Designing a minibinder against a Methylotenera phosphopantetheine-binding protein

The target is a phosphopantetheine-binding protein from Methylotenera, possibly a single domain of it.

Target sequence: MTINEKKIPSVEEVSNALAKMIADKMEIDITTVLPESNLQELGLDSLDTFDIIFSAEDYFKIKVPNDQVKITTLQDVAVLVHQLILSQKS

The starting design is a helical minibinder of 91 residues: SSPIERAFERFIDRLERRYGGEEAEEFIKDAREIFEKRKKELEKGMSEDKFAFLLMFDIMRKAREQAPEVRAEVAEFKEALKKYMKEEKAQ

Structure prediction before any mutation:
């Protein structure tokens, strides 16, 4: 058995990584960054959201199409990123 | 011209003065084409929020393969846009 089975993170693991990126960027407590959290209400504007997406692209080695970026909550980003990991790393 | 357009032209000016070579010139050409495309969309009713997002998305993607100095100038342009966007919302 190889450890390659850990290469594809779950949606929850993706969400946790994104929550850390957001908490670090916004200098807020990570426990306040929940899957249902509205990013604008956390203080992110459009360019802040872009920074998170670009950080996710570097971290997960994916490319996010700009025509599919409809981002309201952390869960929205996590689902999008997870889908891209599955499609682009398979 | 708008503050965003002035910031973009200042960004291009710095690239042209400091960074020569065929790769930088091609990047500058691409960046101008991206800006004009998005400017036309802005003139047709695209929100400034969406304009800034798409503009930076396209430019940063092109910049990834560029030298660190070019990428630093792109980052400064992004910060100028963020500052402008925050000032507009504060009014």
């Amino acid at each position: 058995m190889t450890i390659n089975e850990k290469k594809i993170p779950s949606v929850e693991e993706v969400s946790n990584a994104l929550a850390k990126m957001i908490a670090d960027k916004m200098e807020i407590d990570i426990t306040t960054v929940l899957p249902e959290s509205n990013l604008q209400e956390l203080g992110l504007d459009s360019l802040d959201t872009f920074d998170i997406i670009f950080s996710a692209e570097d971290y997960f080695k994916i490319k996010v199409p700009n025509d599919q970026v409809k981002i309201t909550t952390l869960q929205d980003v996590a689902v999008l990123v997870h889908q891209l990991i599955l499609s682009q790393k398979s | 011209s708008s503050p965003i357009e002035r910031a973009f032209e200042r960004f291009i000016d710095r690239l042209e003065r400091r960074y020569g070579g065929e790769e930088a010139e091609e990047f500058i050409k691409d960046a101008r084409e991206i800006f004009e495309k998005r400017k036309k969309e802005l003139e047709k009713g695209m929100s400034e929020d969406k304009f800034a997002f798409l503009l930076m998305f396209d430019i940063m993607r092109k910049a990834r393969e560029q030298a660190p100095e070019v990428r630093a100038e792109v980052a400064e342009f992004k910060e100028a846009l963020k500052k402008y966007m925050k000032e507009e919302k504060a009014q």

The site on the target combines a helical surface, including Leu47, Phe50 and Phe54, with a loop running from Lys63 to Ile71. Acidic residues such as Asp48, Asp51 and Glu57 lie among the hydrophobic ones. All structures and outcomes here are model predictions, and none has been checked by experiment.

Every substitution is in the binder. Each mutant is compared with the parent sequence, meaning the best design so far.

Problem. What does p.Asp58Gln, in helix 3, do to the starting design?

Solution. Predicted affinity rises. Binder Asp58 hydrogen bonds to target Asn66, whereas glutamine packs against it, and binder Phe57 loses contact with target Phe50. These changes do not obviously explain the gain, though shedding a negative charge may help beside an acidic target. Gln58 enters the parent sequence.

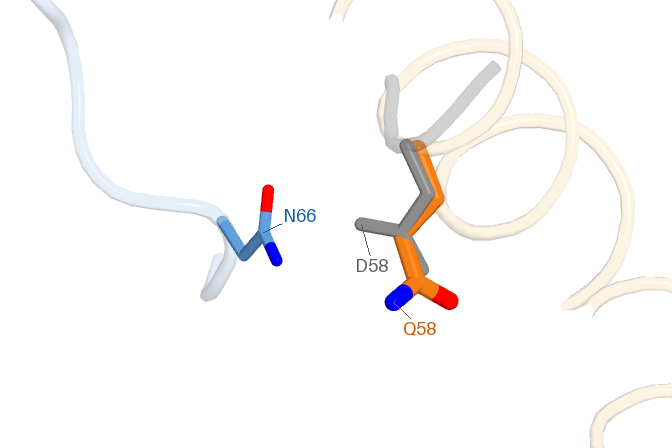
The p.Asp58Gln substitution beside target Asn66, with the old side chain gray, the new one orange and target residues blue. Each close-up shows one of several predicted models, with close polar atoms joined by dashes; the text counts only contacts that most of the models share.

Problem. How does p.Arg61Phe, in helix 3, affect the complex?

Solution. It is predicted to destabilize the complex greatly, and no reliable pose emerges. Binder Arg61 packs against target Phe54 and Lys63, forms a salt bridge with Glu57 and hydrogen bonds to the Val64 backbone. A phenyl ring can pack but cannot make either polar interaction, which probably explains the loss.

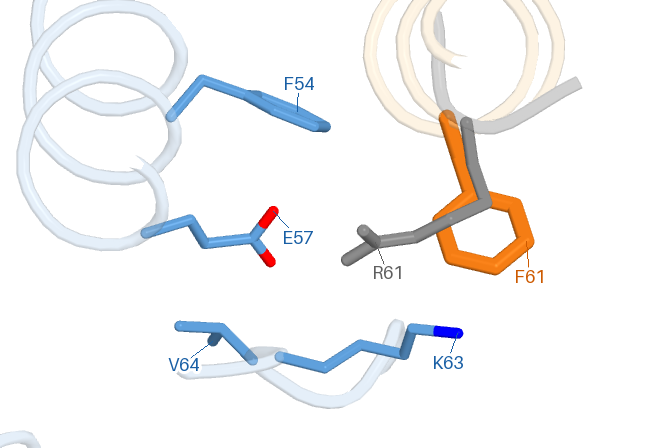
The p.Arg61Phe mutant laid onto the parent's pose, with target Phe54, Glu57, Lys63 and Val64.

Problem. What follows from p.Met56His, also in helix 3?

Solution. The modelled interaction gets much weaker, leaving the binder's placement uncertain. Binder Met56 lies against target Leu47 and Phe50. This greasy patch likely suits a flexible, nonpolar chain better than a rigid, polar imidazole.

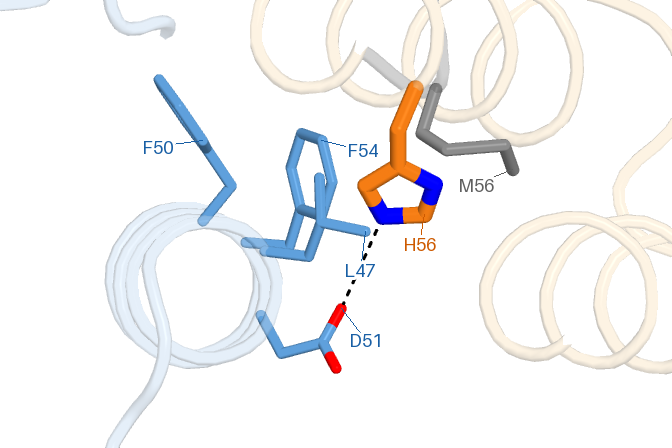
The p.Met56His substitution with target Leu47, Phe50, Asp51 and Phe54.

Problem. A mutant combines p.Phe57Asp and p.Arg64Lys in helix 3. How does it fare?

Solution. Predicted affinity falls sharply, with no dependable pose. Binder Phe57 nestles against target Phe54, Val64, Pro65 and Asn66, where a carboxylate would be costly to bury. Binder Arg64 pairs with target Glu57 and Asp58, and lysine keeps its charge with less reach. Aspartate seems the harsher change, but the effects are not separated.

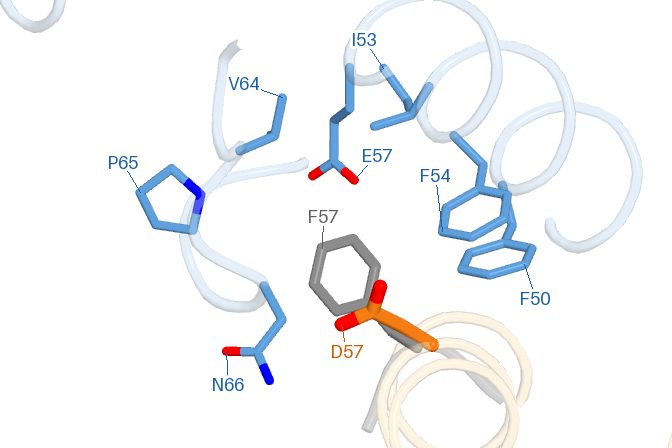
The p.Phe57Asp substitution among target Phe50, Phe54, Val64, Pro65 and Asn66.

Problem. What is the effect of p.Met85Glu, in helix 4?

Solution. The modelled interaction gets much weaker. Binder Met85 has no steady target contact, while glutamate hydrogen bonds to target Ser46 but approaches the like charge of Asp45. The binder gains some contacts elsewhere, yet its Asp49 backbone loses a hydrogen bond to target Ser46 and its Ala52 leaves target Leu47. Repulsion in this particular pose may be responsible.

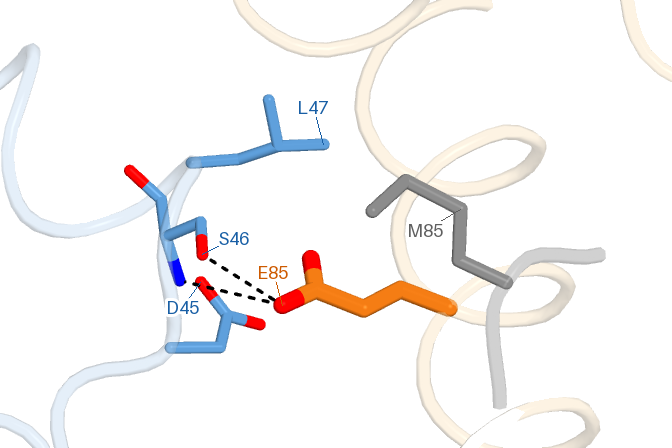
The p.Met85Glu substitution near target Asp45, Ser46 and Leu47, with the old binder laid onto the new pose.

Problem. How does p.Arg64His, in helix 3, compare with the parent sequence?

Solution. Predicted affinity falls. Histidine still packs on target Phe54, but a hydrogen bond to target Asp58 replaces arginine's salt bridges to Glu57 and Asp58. A shorter, mostly neutral side chain probably serves this acidic edge less well, and new salt bridges elsewhere do not make up the difference.

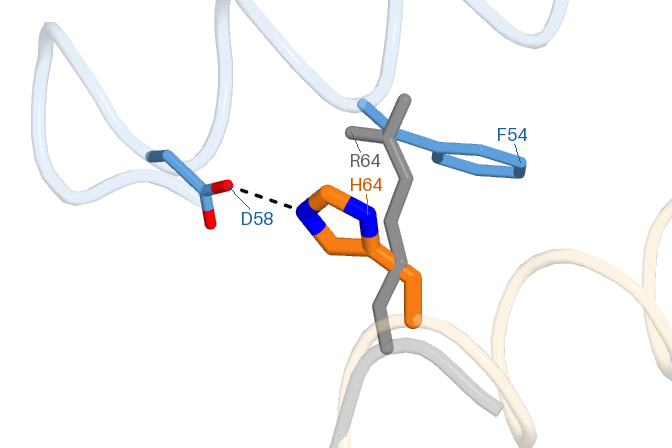
The p.Arg64His substitution with target Phe54 and Asp58, the old binder laid onto the new pose.

Problem. What happens when p.Phe57Pro in helix 3 accompanies p.Lys82Ile in helix 4?

Solution. The pair is predicted to destabilize the complex severely, and the pose becomes unreliable. Proline removes the ring that meets target Phe54 and Val64, and may kink the helix. Isoleucine cannot reproduce the salt bridges from binder Lys82 to target Asp45 and Asp48. Either could be damaging.

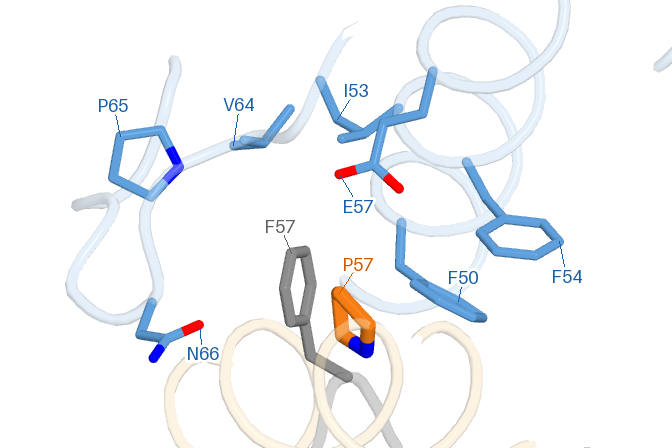
The p.Phe57Pro substitution with target Phe54, Val64, Pro65 and Asn66.

Problem. What does p.Phe53Trp, in helix 3, do?

Solution. Predicted affinity falls steeply. Like phenylalanine, tryptophan contacts target Ser46, Phe50 and Ile53, and it adds a hydrogen bond to the Ser46 backbone, but it loses Gln68. Binder Asp49, Ala52 and Phe57 also lose contacts with target Ser46, Leu47 and Pro65, respectively. In this pose, the larger ring seems to fit at its neighbors' expense.

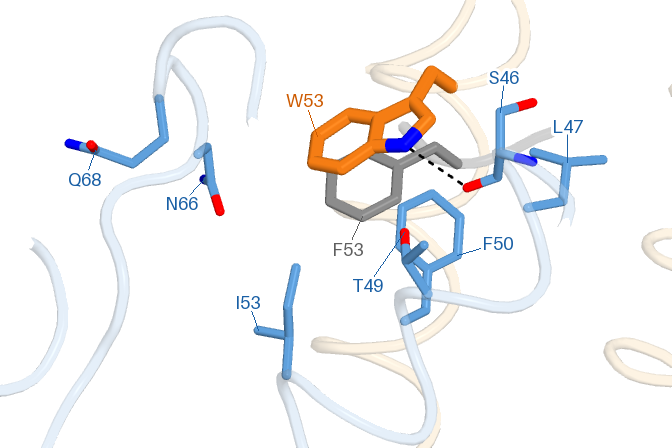
The p.Phe53Trp substitution with target Ser46, Phe50, Ile53 and Gln68.

Problem. How does a mutant with p.Phe57Tyr and p.Glu65Leu in helix 3 and p.Leu81Glu in helix 4 fare?

Solution. The modelled interaction gets far weaker, with no trustworthy pose. Binder Glu65 and Leu81 only graze target Lys63 and Leu47, respectively, whereas binder Phe57 is well packed. Tyrosine's hydroxyl may be hard to accommodate near target Val64, although the other substitutions could contribute.

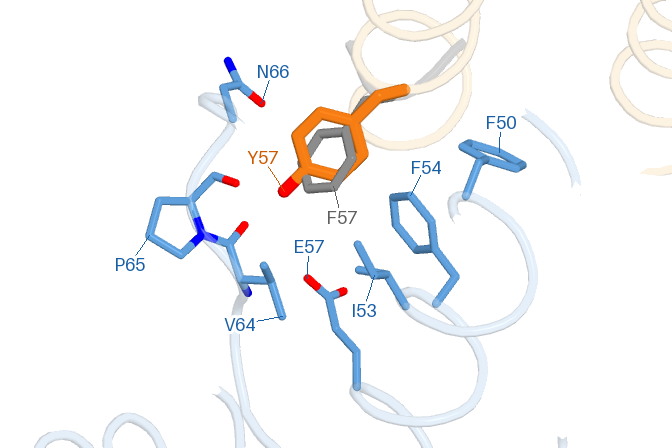
The p.Phe57Tyr substitution laid onto the parent's pose, with target Phe54, Val64, Pro65 and Asn66.

Problem. What results from p.Arg64Lys in helix 3 with p.Lys78Phe and p.Leu81Tyr in helix 4?

Solution. Predicted affinity drops a long way, and the binder cannot be placed with confidence. Phenylalanine removes the charge that pairs binder Lys78 with target Asp51, lysine at 64 may reach target Glu57 and Asp58 less well, and tyrosine adds bulk near target Leu47. No single cause can be assigned.

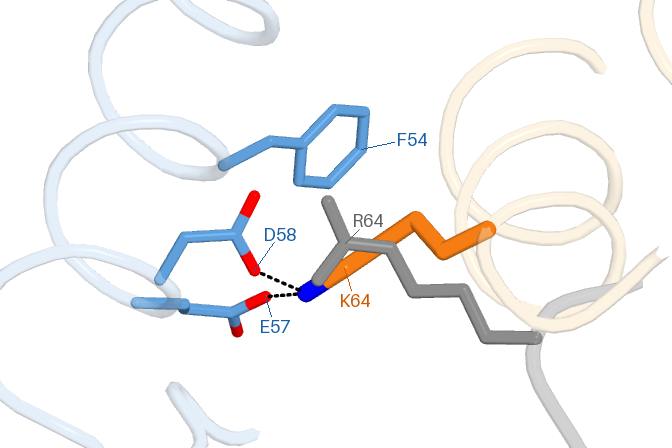
The p.Arg64Lys substitution with target Phe54, Glu57 and Asp58.

Problem. What results from p.Phe53Trp and p.Met60Tyr in helix 3 with p.Lys78Glu in helix 4?

Solution. This combination is predicted to stabilize the complex. The pose shifts, and binder Trp53 now packs on target Phe50, Val69, Lys70 and Ile71, hydrogen bonding to the backbone of Gln68 and Val69. Binder Tyr60 keeps methionine's contacts with target Phe50 and Phe54, adds Leu47 and hydrogen bonds to Asp51. Binder Glu78 hydrogen bonds to target Ser46, whereas lysine paired with Asp51 but sat near the like charge of Lys25. Binder Arg64 now pairs with target Asp51.

Tryptophan alone was unfavorable, so its fit appears to depend on the accompanying substitutions and the new pose. All three enter the parent sequence.

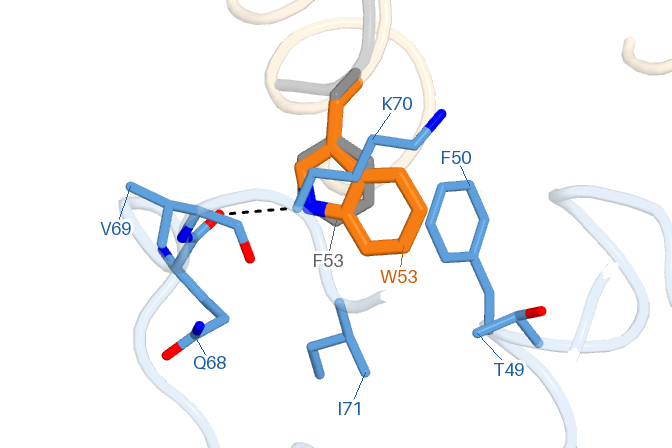
The p.Phe53Trp substitution with target Phe50 and Gln68 to Ile71, the old binder laid onto the new pose.

Problem. How does p.Arg71Phe, in helix 4, affect the new parent sequence?

Solution. The modelled interaction gets weaker. Binder Arg71, though close to target Lys25, packs on Leu47 and forms salt bridges with Asp48 and Asp51. Phenylalanine makes no steady contact, and binder Tyr60 loses its hold on target Asp51 and Phe54. The arginine may therefore help seat the tyrosine.

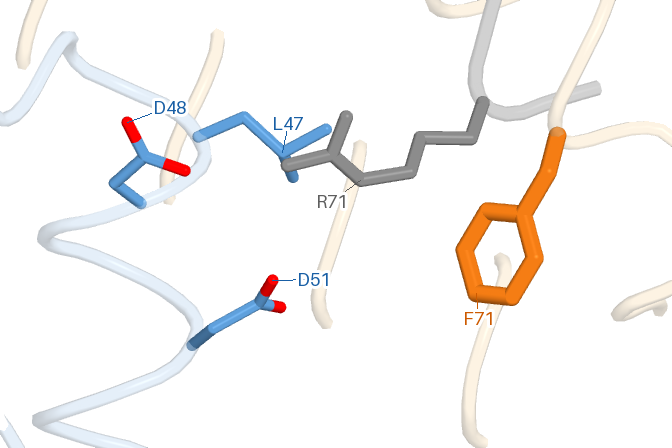
The p.Arg71Phe substitution with target Leu47, Asp48 and Asp51.

Problem. What do p.Met56Tyr and p.Phe57Tyr in helix 3 do alongside p.Ala75Arg in helix 4?

Solution. They are predicted to destabilize the complex greatly, leaving no credible pose. Binder Met56 and Phe57 both rest on target Phe50, and binder Ala75 just brushes target Leu47. Every replacement is larger and more polar, so crowding of this hydrophobic surface is plausible.

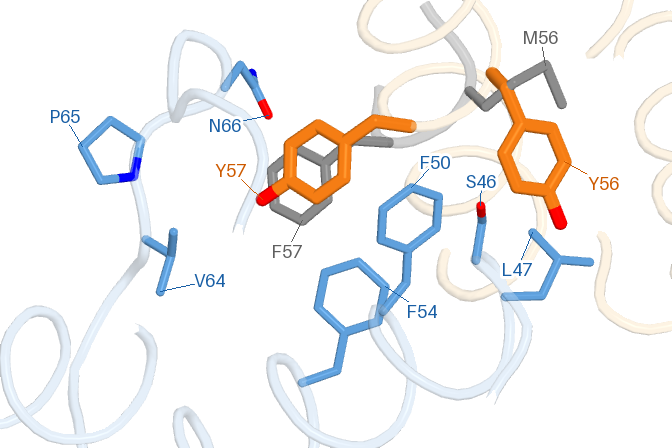
The p.Phe57Tyr and p.Met56Tyr substitutions laid onto the parent's pose, with target Leu47, Phe50, Phe54 and Val64.

Problem. How does p.Phe57Tyr fare when paired with p.Arg71His?

Solution. Predicted affinity falls sharply, and the pose is uncertain. Tyrosine brings a hydroxyl to the largely nonpolar pocket of target Phe50, Ile53, Phe54 and Val64, while histidine is unlikely to sustain salt bridges to target Asp48 and Asp51. Tyr57 keeps appearing in poor mutants, but never by itself.

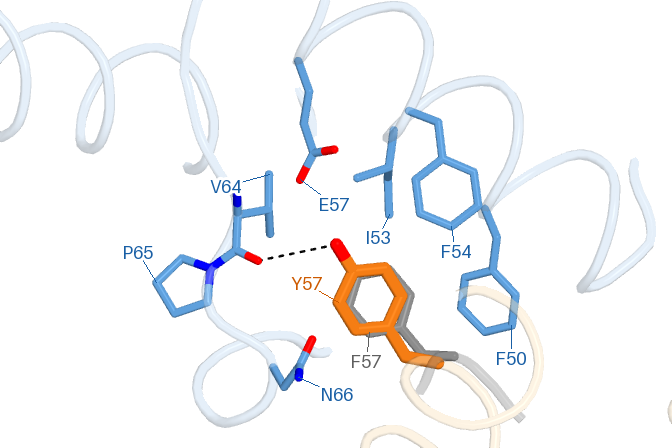
The p.Phe57Tyr substitution with target Phe50, Ile53, Phe54 and Val64.

Problem. What is the effect of p.Arg64Gln with p.Ala75Val?

Solution. The modelled interaction gets much weaker. Glutamine keeps the packing on target Phe54 but lacks arginine's salt bridge to Asp51, and binder Tyr60 loses contact with both residues. Valine, like alanine, only skims target Leu47. The missing charge is the likelier cause, though it is not isolated here.

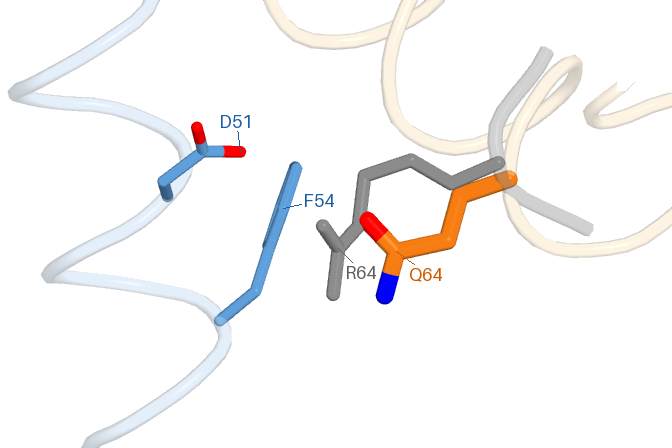
The p.Arg64Gln substitution with target Asp51 and Phe54.

Problem. What happens with p.Tyr60Trp and p.Arg61Ser, neighbors in helix 3?

Solution. Predicted affinity falls heavily, and no convincing pose is found. Tryptophan lacks the hydroxyl that binder Tyr60 can offer target Asp51. Serine is uncharged and probably too short to replace the links from binder Arg61 to target Glu57, Val64 and Asn66. Both losses may matter.

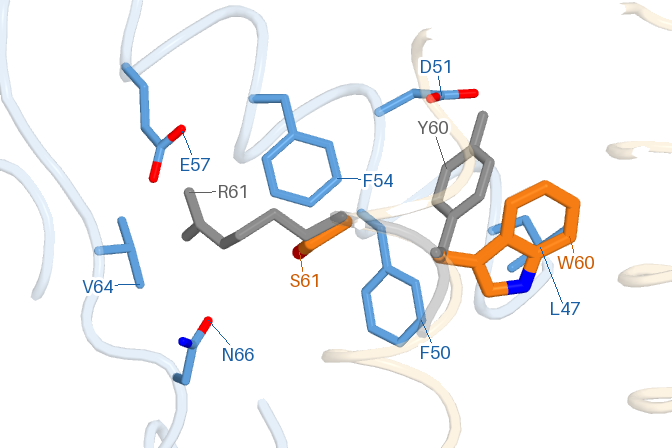
The p.Tyr60Trp and p.Arg61Ser substitutions laid onto the parent's pose, with target Phe50, Asp51, Phe54, Glu57 and Val64.

Problem. How does the complex respond to p.Phe57Asp with p.Arg71Lys?

Solution. The pair is predicted to destabilize it severely, with the binder's position in doubt. Aspartate replaces a ring packed against target Phe50, Ile53 and Phe54 with a charge, the more likely problem. Lysine could still pair with target Asp48 or Asp51, but this mutant cannot show whether it is tolerated.

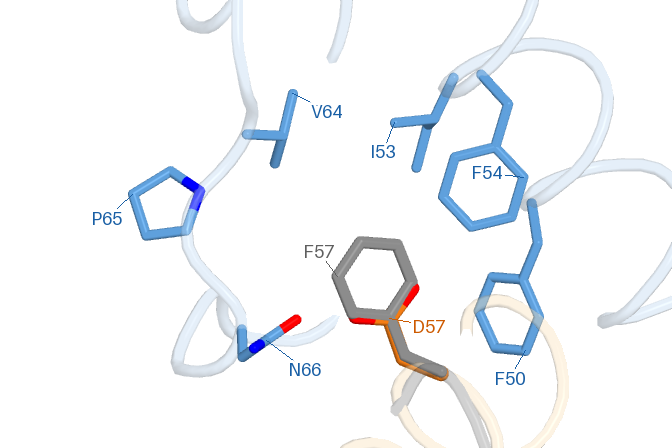
The p.Phe57Asp substitution laid onto the parent's pose, with target Phe50, Ile53, Phe54 and Val64.

Problem. What does p.Arg61Lys do?

Solution. The modelled interaction gets far weaker. Lysine retains the packing on target Phe54 and the salt bridge to Glu57, but loses the hydrogen bonds to the Val64 backbone and Asn66. Charge alone therefore seems insufficient: arginine's branched guanidinium can engage the target's helix and loop at once.

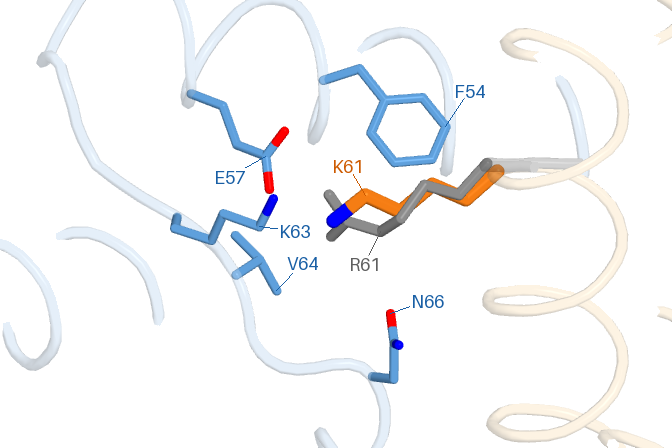
The p.Arg61Lys substitution with target Phe54, Glu57, Val64 and Asn66.

Problem. What is the effect of p.Ile12Val in helix 1 with p.Met85Glu in helix 4?

Solution. Predicted affinity rises. Neither position steadily touches the target before or after, so contacts do not explain the gain. Binder Glu85 no longer shows its earlier close approach to target Asp45, perhaps because the pose has shifted. Both substitutions are kept, and neither can be credited alone.

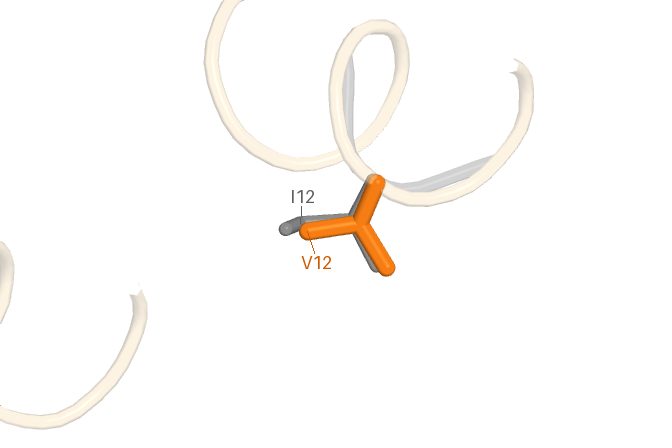
The p.Ile12Val substitution, with no target residue close enough to be drawn.

This mutant is the best design overall, with a confidently modelled interface and far higher predicted affinity than the start. It carries p.Ile12Val, p.Phe53Trp, p.Asp58Gln, p.Met60Tyr, p.Lys78Glu and p.Met85Glu.

Final sequence: SSPIERAFERFVDRLERRYGGEEAEEFIKDAREIFEKRKKELEKGMSEDKFAWLLMFQIYRKAREQAPEVRAEVAEFEEALKKYEKEEKAQ

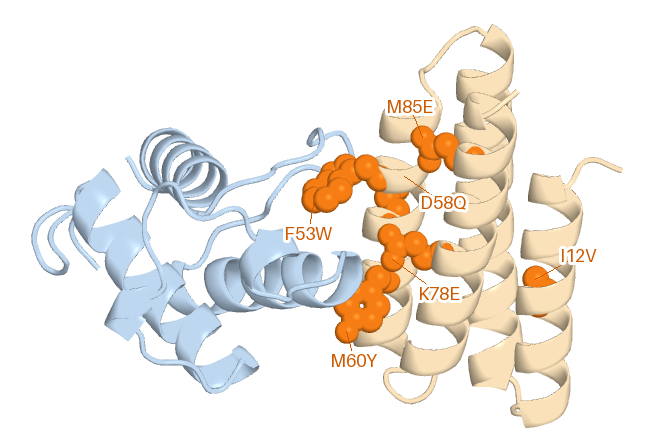
The whole final complex, with the target pale blue, the binder pale orange and side chains that differ from the start as orange spheres.

Against this target, the predictions favor a hydrophobic center on binder helix 3. Met56 and Phe57 cover target Phe50 and its surroundings. Trp53, reaching the target loop, and Tyr60, hydrogen bonding to target Asp51, are favored as a set with Glu78, which meets target Ser46. Neutral Gln58 is preferred to aspartate beside target Asn66.

Around that center, the predictions favor arginines: binder Arg61 for target Glu57 and the loop, Arg64 for target Asp51, and Arg71 for target Asp48 and Asp51. They argue against replacing these, even with lysine at 61, and against histidine at 56. Every mutant that alters binder Phe57 also fares badly, though always with other substitutions present. Trp53 and Glu85 each lower predicted affinity alone on an earlier parent sequence, so they are best judged with the side chains and pose that accompany them.